A Minibinder for a DUF3221 Domain-Containing Protein

Our target was a DUF3221 domain-containing protein. Its binding site spread across several strands, their neighbouring loops and part of a helix.

The target sequence: MLVISSEKQDFSATGGIAEYYEAIWFSDAPLGVILGEKVEVWYEYVLTSYPGQSTAEKITIMPTEQPIEATLTEAEAVAQALENDALNGDMSIYTILFVSYDTNSRLWSVHVKDAMSPEEEITIEVRDH

The starting minibinder, 69 residues long: QRRGKVLGYVSPPANWTLVPIDTKDGTIFRLHFKDGTSRIVKTLDKHPELSNADMFAIMKEVREILKKQ

Backbone model:
């Protein structure tokens, strides 16, 4: 299970990068956690790499906004956004900054950045049907 | 080892992993791909602790390699 932080770390005060997104591969993903879910994962250690490598101590599926009119869940919209041809498939690691739904247009908007190229934000629209 | 938490979205597996390798002469950063190939991205001389500037340079080099894939 790969998880990319939606929260940046800012190292610019010490001369470093202003926008770092942690990415961790958890080798022991439990059943019931699926692609596109928002999670908070606690870990006791992480091996030094990018993505980092760990096992999950605790996993919480975070509450997300789910409009009554929406047919897709947020997780389904995020999963579809990550498969979009505008993205570079599995050659890039994408952080999801935030997700929104417009009831008038029936569109999900998934806001992403390439973790290696955080100067550019990409918005992927997913039609709810 | 570092304890902590991460708040984010579950994503598909990446095609690559960037791994630091400590040697007597410094740290080698190697990019490993799913197909079993790898290449050296950068070498830092006698620098056991990465600075933030080094992290930025490594990430830029990774980006350039990934663009060519």
């Amino acid at each position: 299970m790969l998880v990319i932080s939606s929260e940046k770390q800012d190292f610019s005060a010490t001369g470093g990068i202003a926008e770092y997104y942690e990415a961790i591969w958890f080798s022991d993903a439990p059943l019931g956690v699926i692609l596109g879910e928002k999670v908070e994962v606690w870990y006791e250690y992480v091996l030094t790499s990018y993505p980092g490598q760990s096992t999950a101590e605790k996993i919480t599926i975070m509450p997300t906004e789910q409009p009554i009119e929406a047919t897709l869940t947020e997780a389904e919209a995020v999963a579809q956004a990550l498969e979009n041809d505008a993205l570079n498939g599995d050659m890039s690691i994408y952080t999801i900054l935030f997700v929104s739904y417009d009831t008038n247009s029936r569109l999900w908007s998934v806001h992403v950045k390439d973790a290696m190229s955080p100067e550019e934000e990409i918005t992927i629209e997913v039609r709810d049907h | 080892q570092r304890r902590g938490k991460v708040l984010g979205y579950v994503s598909p597996p990446a095609n690559w992993t960037l791994v630091p390798i400590d040697t007597k002469d410094g740290t080698i950063f190697r990019l490993h791909f799913k197909d079993g190939t790898s290449r050296i991205v950068k070498t830092l001389d006698k620098h056991p602790e990465l600075s933030n500037a080094d992290m930025f340079a490594i990430m830029k080099e990774v980006r350039e390699i990934l663009k060519k894939q």

All structures and binding effects here were inferred by computation rather than observed. In each trial, a script made a mutation in the binder's baseline, meaning the best design so far.

We began with R2K. This loop arginine formed a salt bridge with target E22, hydrogen-bonded to Y43 and touched V46. The predicted change in binding: essentially none. Lysine kept the salt bridge and V46 packing, so its positive charge may have sufficed. The baseline stayed.

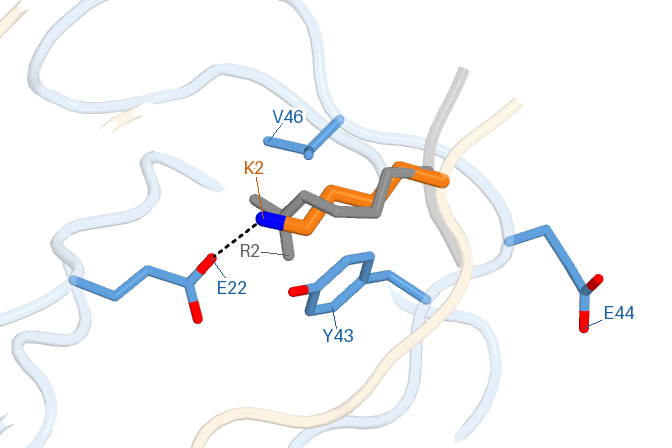
R2K near target E22, Y43 and V46, with the old side chain gray, the new one orange and target residues blue. Only one of the repeated predictions is pictured each time, with dashes for its possible hydrogen bonds; some don't hold up in repeat predictions, and the text doesn't count them.

Next came L18I, in the binder's second strand, where leucine made a backbone hydrogen bond with target Y50. When introduced, it had little predicted effect on binding and was set aside. Isoleucine preserved that bond and leaned against Y50, suggesting that either aliphatic side chain fitted.

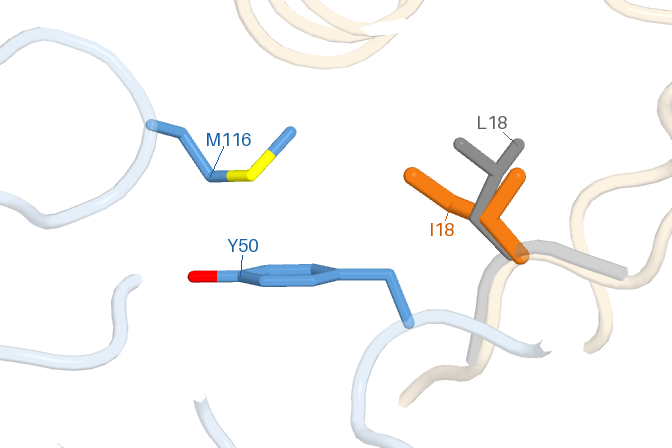
L18I beside target Y50 and M116.

G4I replaced a first-strand glycine whose backbone paired with target Y43. The substitution reduced predicted affinity and was dropped. Isoleucine kept the pairing and touched Y43, but binder R2 lost its bonds to target E22 and Y43. The added bulk may have displaced the preceding loop.

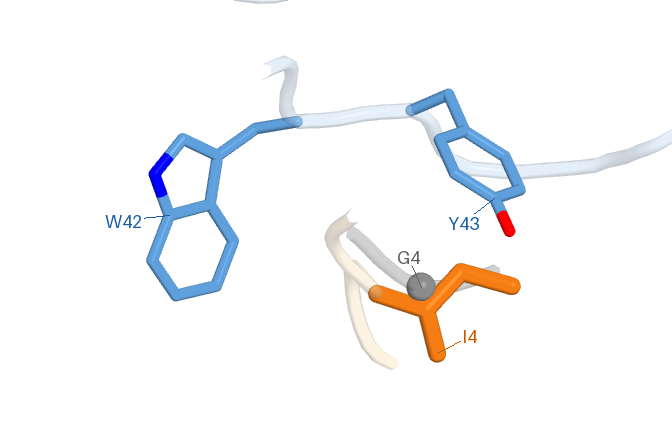
G4I beside target W42 and Y43.

L18K returned to the leucine paired with target Y50. For modelled binding, it was harmful, so leucine stayed. Lysine only grazed target S49, Y50 and Q53, and the backbone bond disappeared. A flexible, charged side chain probably supported this pairing poorly.

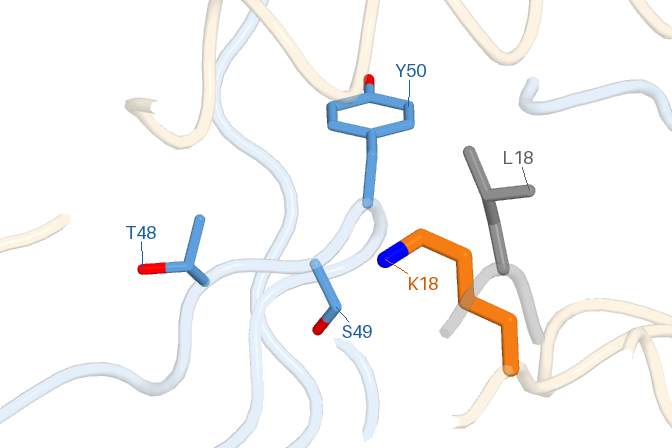
L18K near target T48, S49 and Y50, with the old binder overlaid on the new pose.

K34R changed a loop lysine that formed a salt bridge with target D90. All told, the variant was predicted to bind much as before, and was not kept. Arginine made the same bridge, as one might expect from another long, positive side chain.

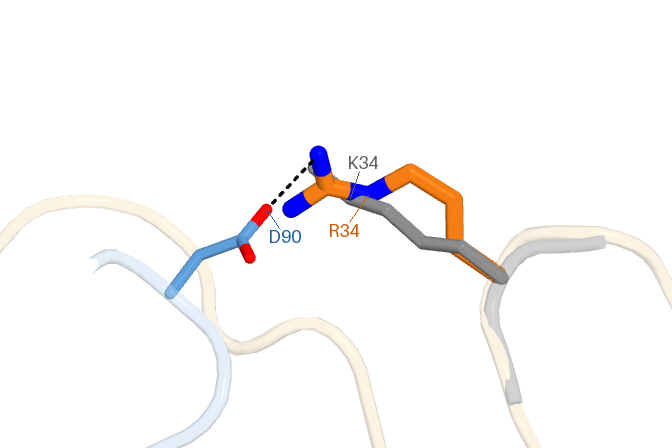
K34R beside target D90.

L7I altered a first-strand leucine that paired with the backbone of target S6 and rested against E40 and M62. The computed direction for binding: flat, leaving the baseline unchanged. Isoleucine gave up only the M62 contact, which apparently mattered little.

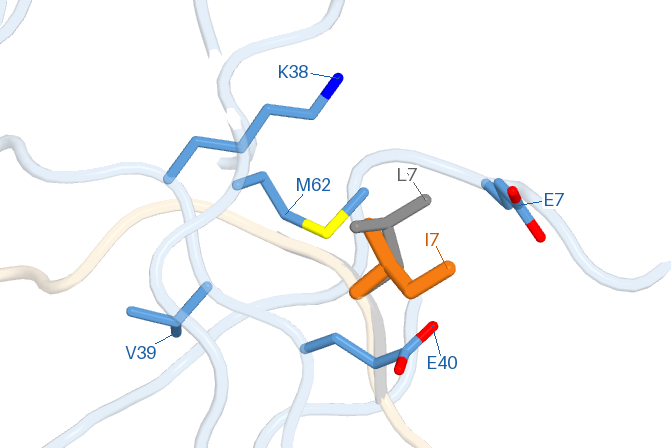
L7I among target E7, K38, V39, E40 and M62.

Next door, G8L replaced a glycine hydrogen-bonded to the backbone of target V39. In this binder, it greatly impaired predicted binding and was discarded. Leucine lost that bond and merely brushed target I4, E37, K38 and V39. There was probably too little room for a side chain between the target's strands.

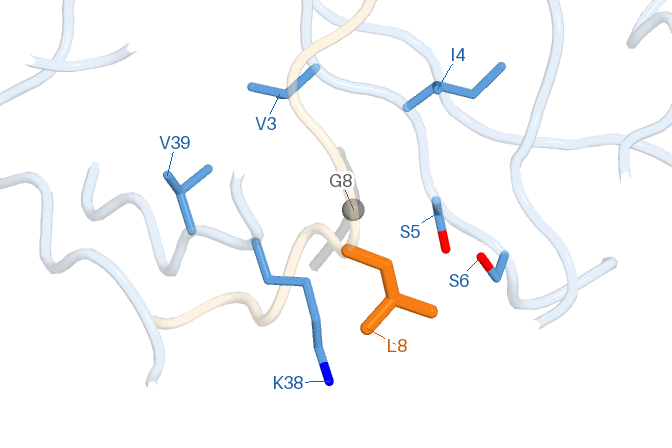
G8L among target I4, S5, K38 and V39.

K34F put an aromatic ring in place of the lysine bridging to target D90. The substitution lowered predicted affinity, and lysine stayed. Phenylalanine found no lasting partner on the target. Taken with the arginine result, this suggested that positive charge was useful here.

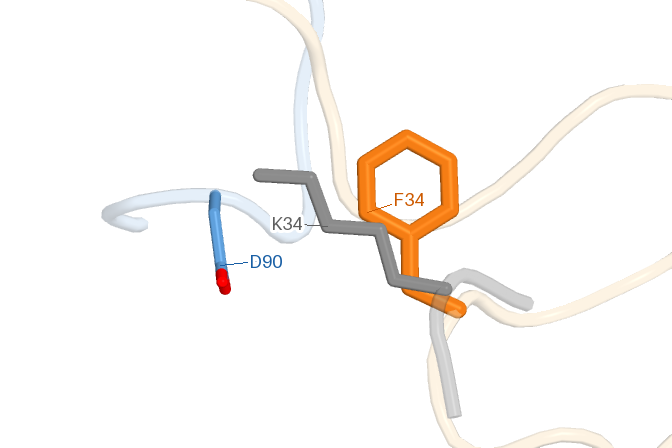
K34F beside target D90.

G8H revisited the glycine paired with target V39. For predicted binding, it was detrimental, and glycine remained. Histidine kept the pairing, touched target I4, S5 and S6, and hydrogen-bonded to T95 and I96. However, binder L7 lost its backbone bond to target S6, and binder V6 lost packing. Making room for the ring seemingly disturbed its neighbours.

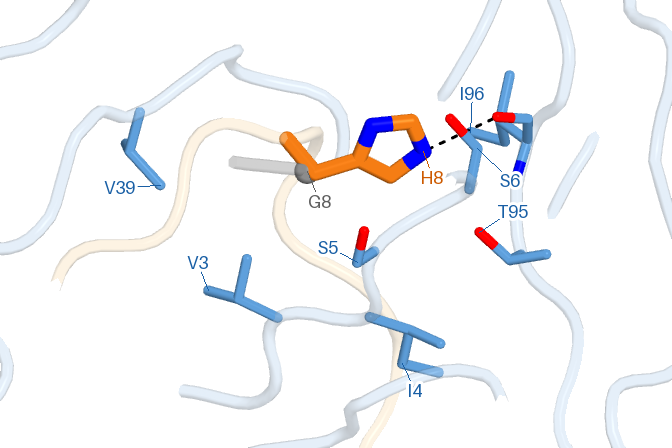
G8H among target I4, S6, V39, T95 and I96.

Q69I changed the binder's C-terminal residue, which lay against target M91. Overall, the variant was expected to bind about equally well, and was set aside. Isoleucine also touched M91, so extra hydrophobicity at this chain end seemed to add little.

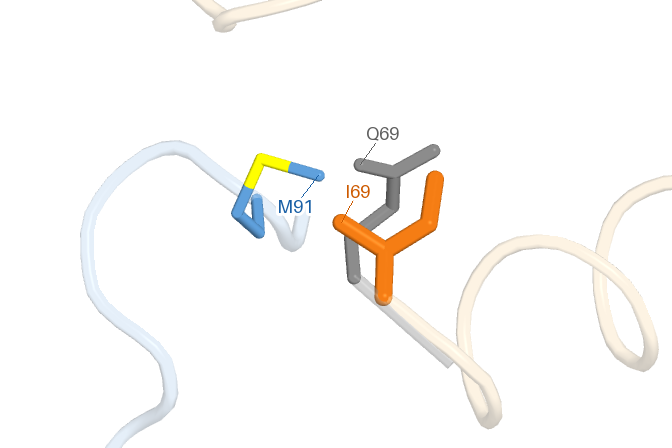
Q69I beside target M91.

R63T shortened a helix arginine that touched target M116, hydrogen-bonded to S117 and formed a salt bridge with E119. The predicted shift in binding: negligible, so arginine stayed. Threonine scarcely reached M116 and S117. A new contact between binder L66 and target M91 may have compensated.

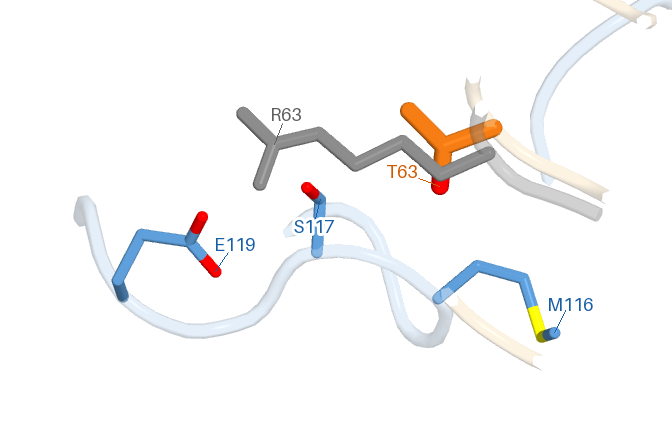
R63T near target M116, S117 and E119.

K60I replaced a helix lysine that had no stable contact with the target. Once introduced, it improved predicted binding and became part of the baseline. Isoleucine had no stable contact either, although binder F56 now touched target G16, and binder R63 bonded to the backbone of target M116. The helix may have settled differently, but the contacts offered no direct explanation.

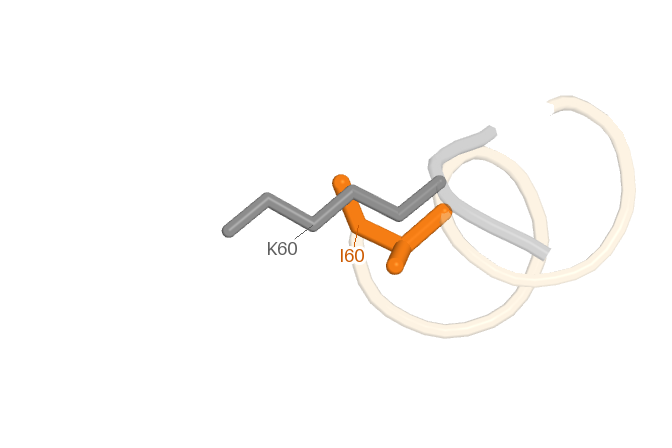
K60I, with no target residue near enough to draw.

On that baseline, N52L changed a helix asparagine that touched target F11 and hydrogen-bonded to T14. The substitution sharply reduced predicted affinity and was dropped. Leucine made no lasting contact, and binder F56 and M59 lost packing against target G16 and I17. The polar amide had probably helped position the helix.

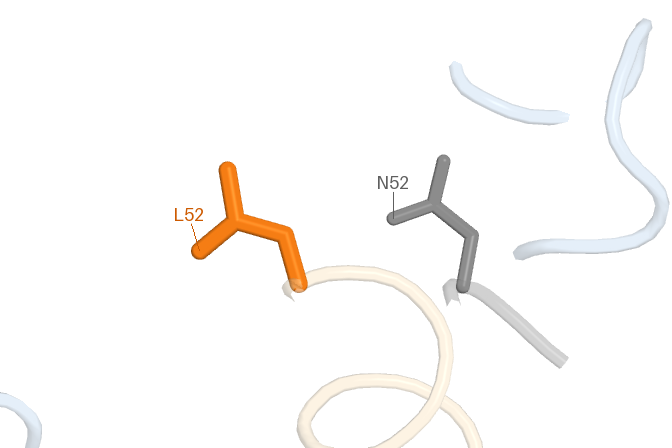
N52L, with the old binder overlaid on the new pose and no target residue near enough to draw.

R63H replaced the arginine that now bonded to target M116, touched S117 and bridged to E119. For computed binding, it was harmful, and was not kept. Histidine rested against M116 and S117 without the polar bonds. Their loss may have mattered on this baseline, though threonine had done without them earlier.

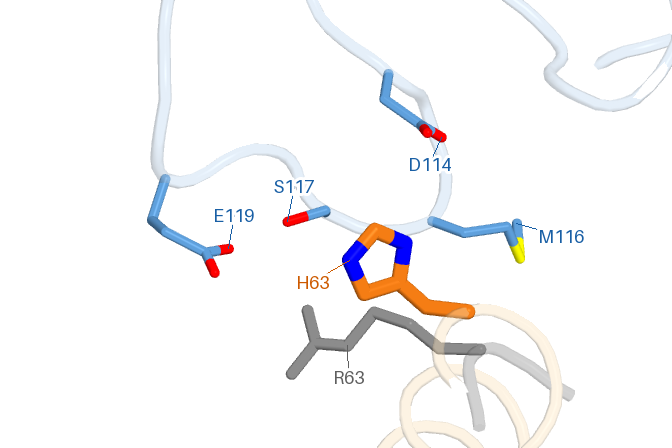
R63H near target D114, M116, S117 and E119.

R63S put a small polar residue in place of the same arginine, with its links to target M116, S117 and E119. All told, the variant was predicted to bind more weakly, and arginine remained. Serine only skimmed M116 and S117. So had threonine, so these contacts alone did not explain the differing outcomes.

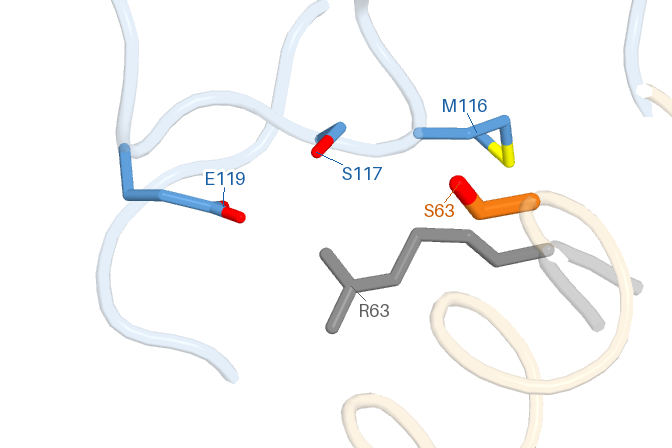
R63S near target M116, S117 and E119.

R2K was then tried on the K60I baseline, where the arginine still contacted target E22, Y43 and V46. The modelled direction for binding: level, and the baseline stood. This time lysine made only glancing contacts, suggesting that even the salt bridge was dispensable.

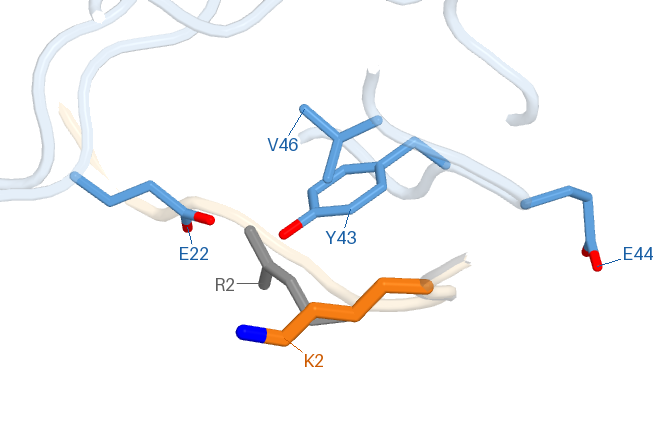
R2K near target E22, Y43, E44 and V46.

W16F changed a second-strand tryptophan that sat among target Y50, M91, I93 and M116 and hydrogen-bonded to the M91 backbone. Placed in this binder, it improved predicted binding and joined the baseline. Phenylalanine gave up the hydrogen bond but kept those neighbours and added target P51 and S92. The smaller ring probably fitted this largely hydrophobic pocket more comfortably.

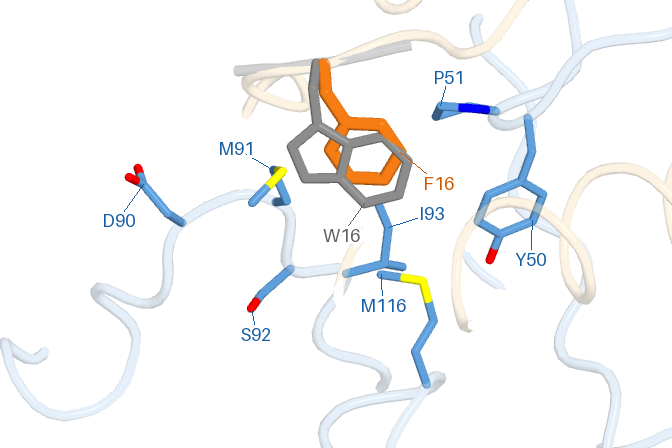
W16F among target Y50, P51, M91, S92, I93 and M116.

R63P replaced the helix arginine, which by now hydrogen-bonded to target M91, S92, M116 and S117 and bridged to D114. The substitution was roughly neutral for predicted affinity and was not carried forward. Proline touched only M91. The contacts did not explain why losing so much cost so little.

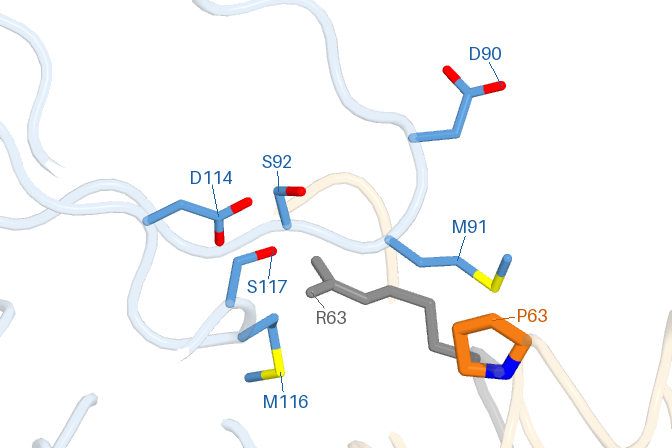
R63P near target M91, S92, D114, M116 and S117.

The best design was therefore K60I+W16F, predicted to bind far better than the starting design, with a confidently modelled interface.

Its sequence: QRRGKVLGYVSPPANFTLVPIDTKDGTIFRLHFKDGTSRIVKTLDKHPELSNADMFAIMIEVREILKKQ

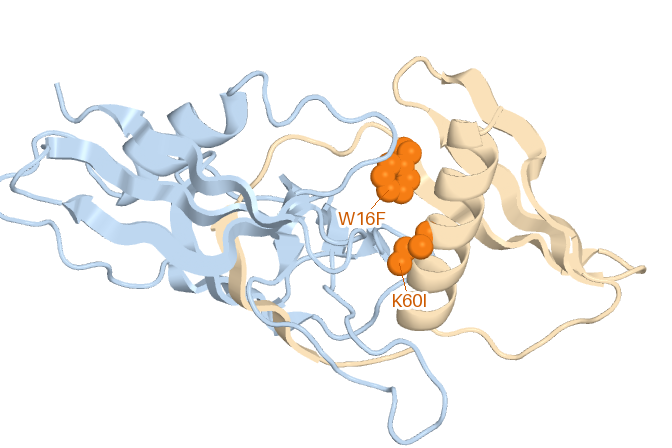
The whole final complex, with the target pale blue, the binder pale orange and the K60I+W16F side chains as orange spheres.

So what did this target want? The predictions favored a binder strand, from G4 to V10, paired closely with the target's backbone. Along it, binder V6, L7, Y9 and V10 supplied hydrophobic packing, and binder K5 met target E40. Glycine was preferred at binder positions 4 and 8 over every larger residue tried.

Elsewhere on the binder, they favored phenylalanine at 16, in the pocket around target Y50 and M91, and leucine or isoleucine at 18. Positive charge was preferred at 34, although its bridge to target D90 was absent from the final model. In the helix, they favored asparagine at 52, finally bonded to the backbone of target L47 and S49, and isoleucine at 60, which ended up against target M116 alongside binder F56 and M59. Binder positions 2 and 69 tolerated the mutations tried, while 63 gave mixed results, with nothing surpassing arginine.

The things to avoid, according to these predictions, were bulk at binder positions 4 and 8, lysine at 18, and trading the charge at 34 or the amide at 52 for a hydrophobic side chain.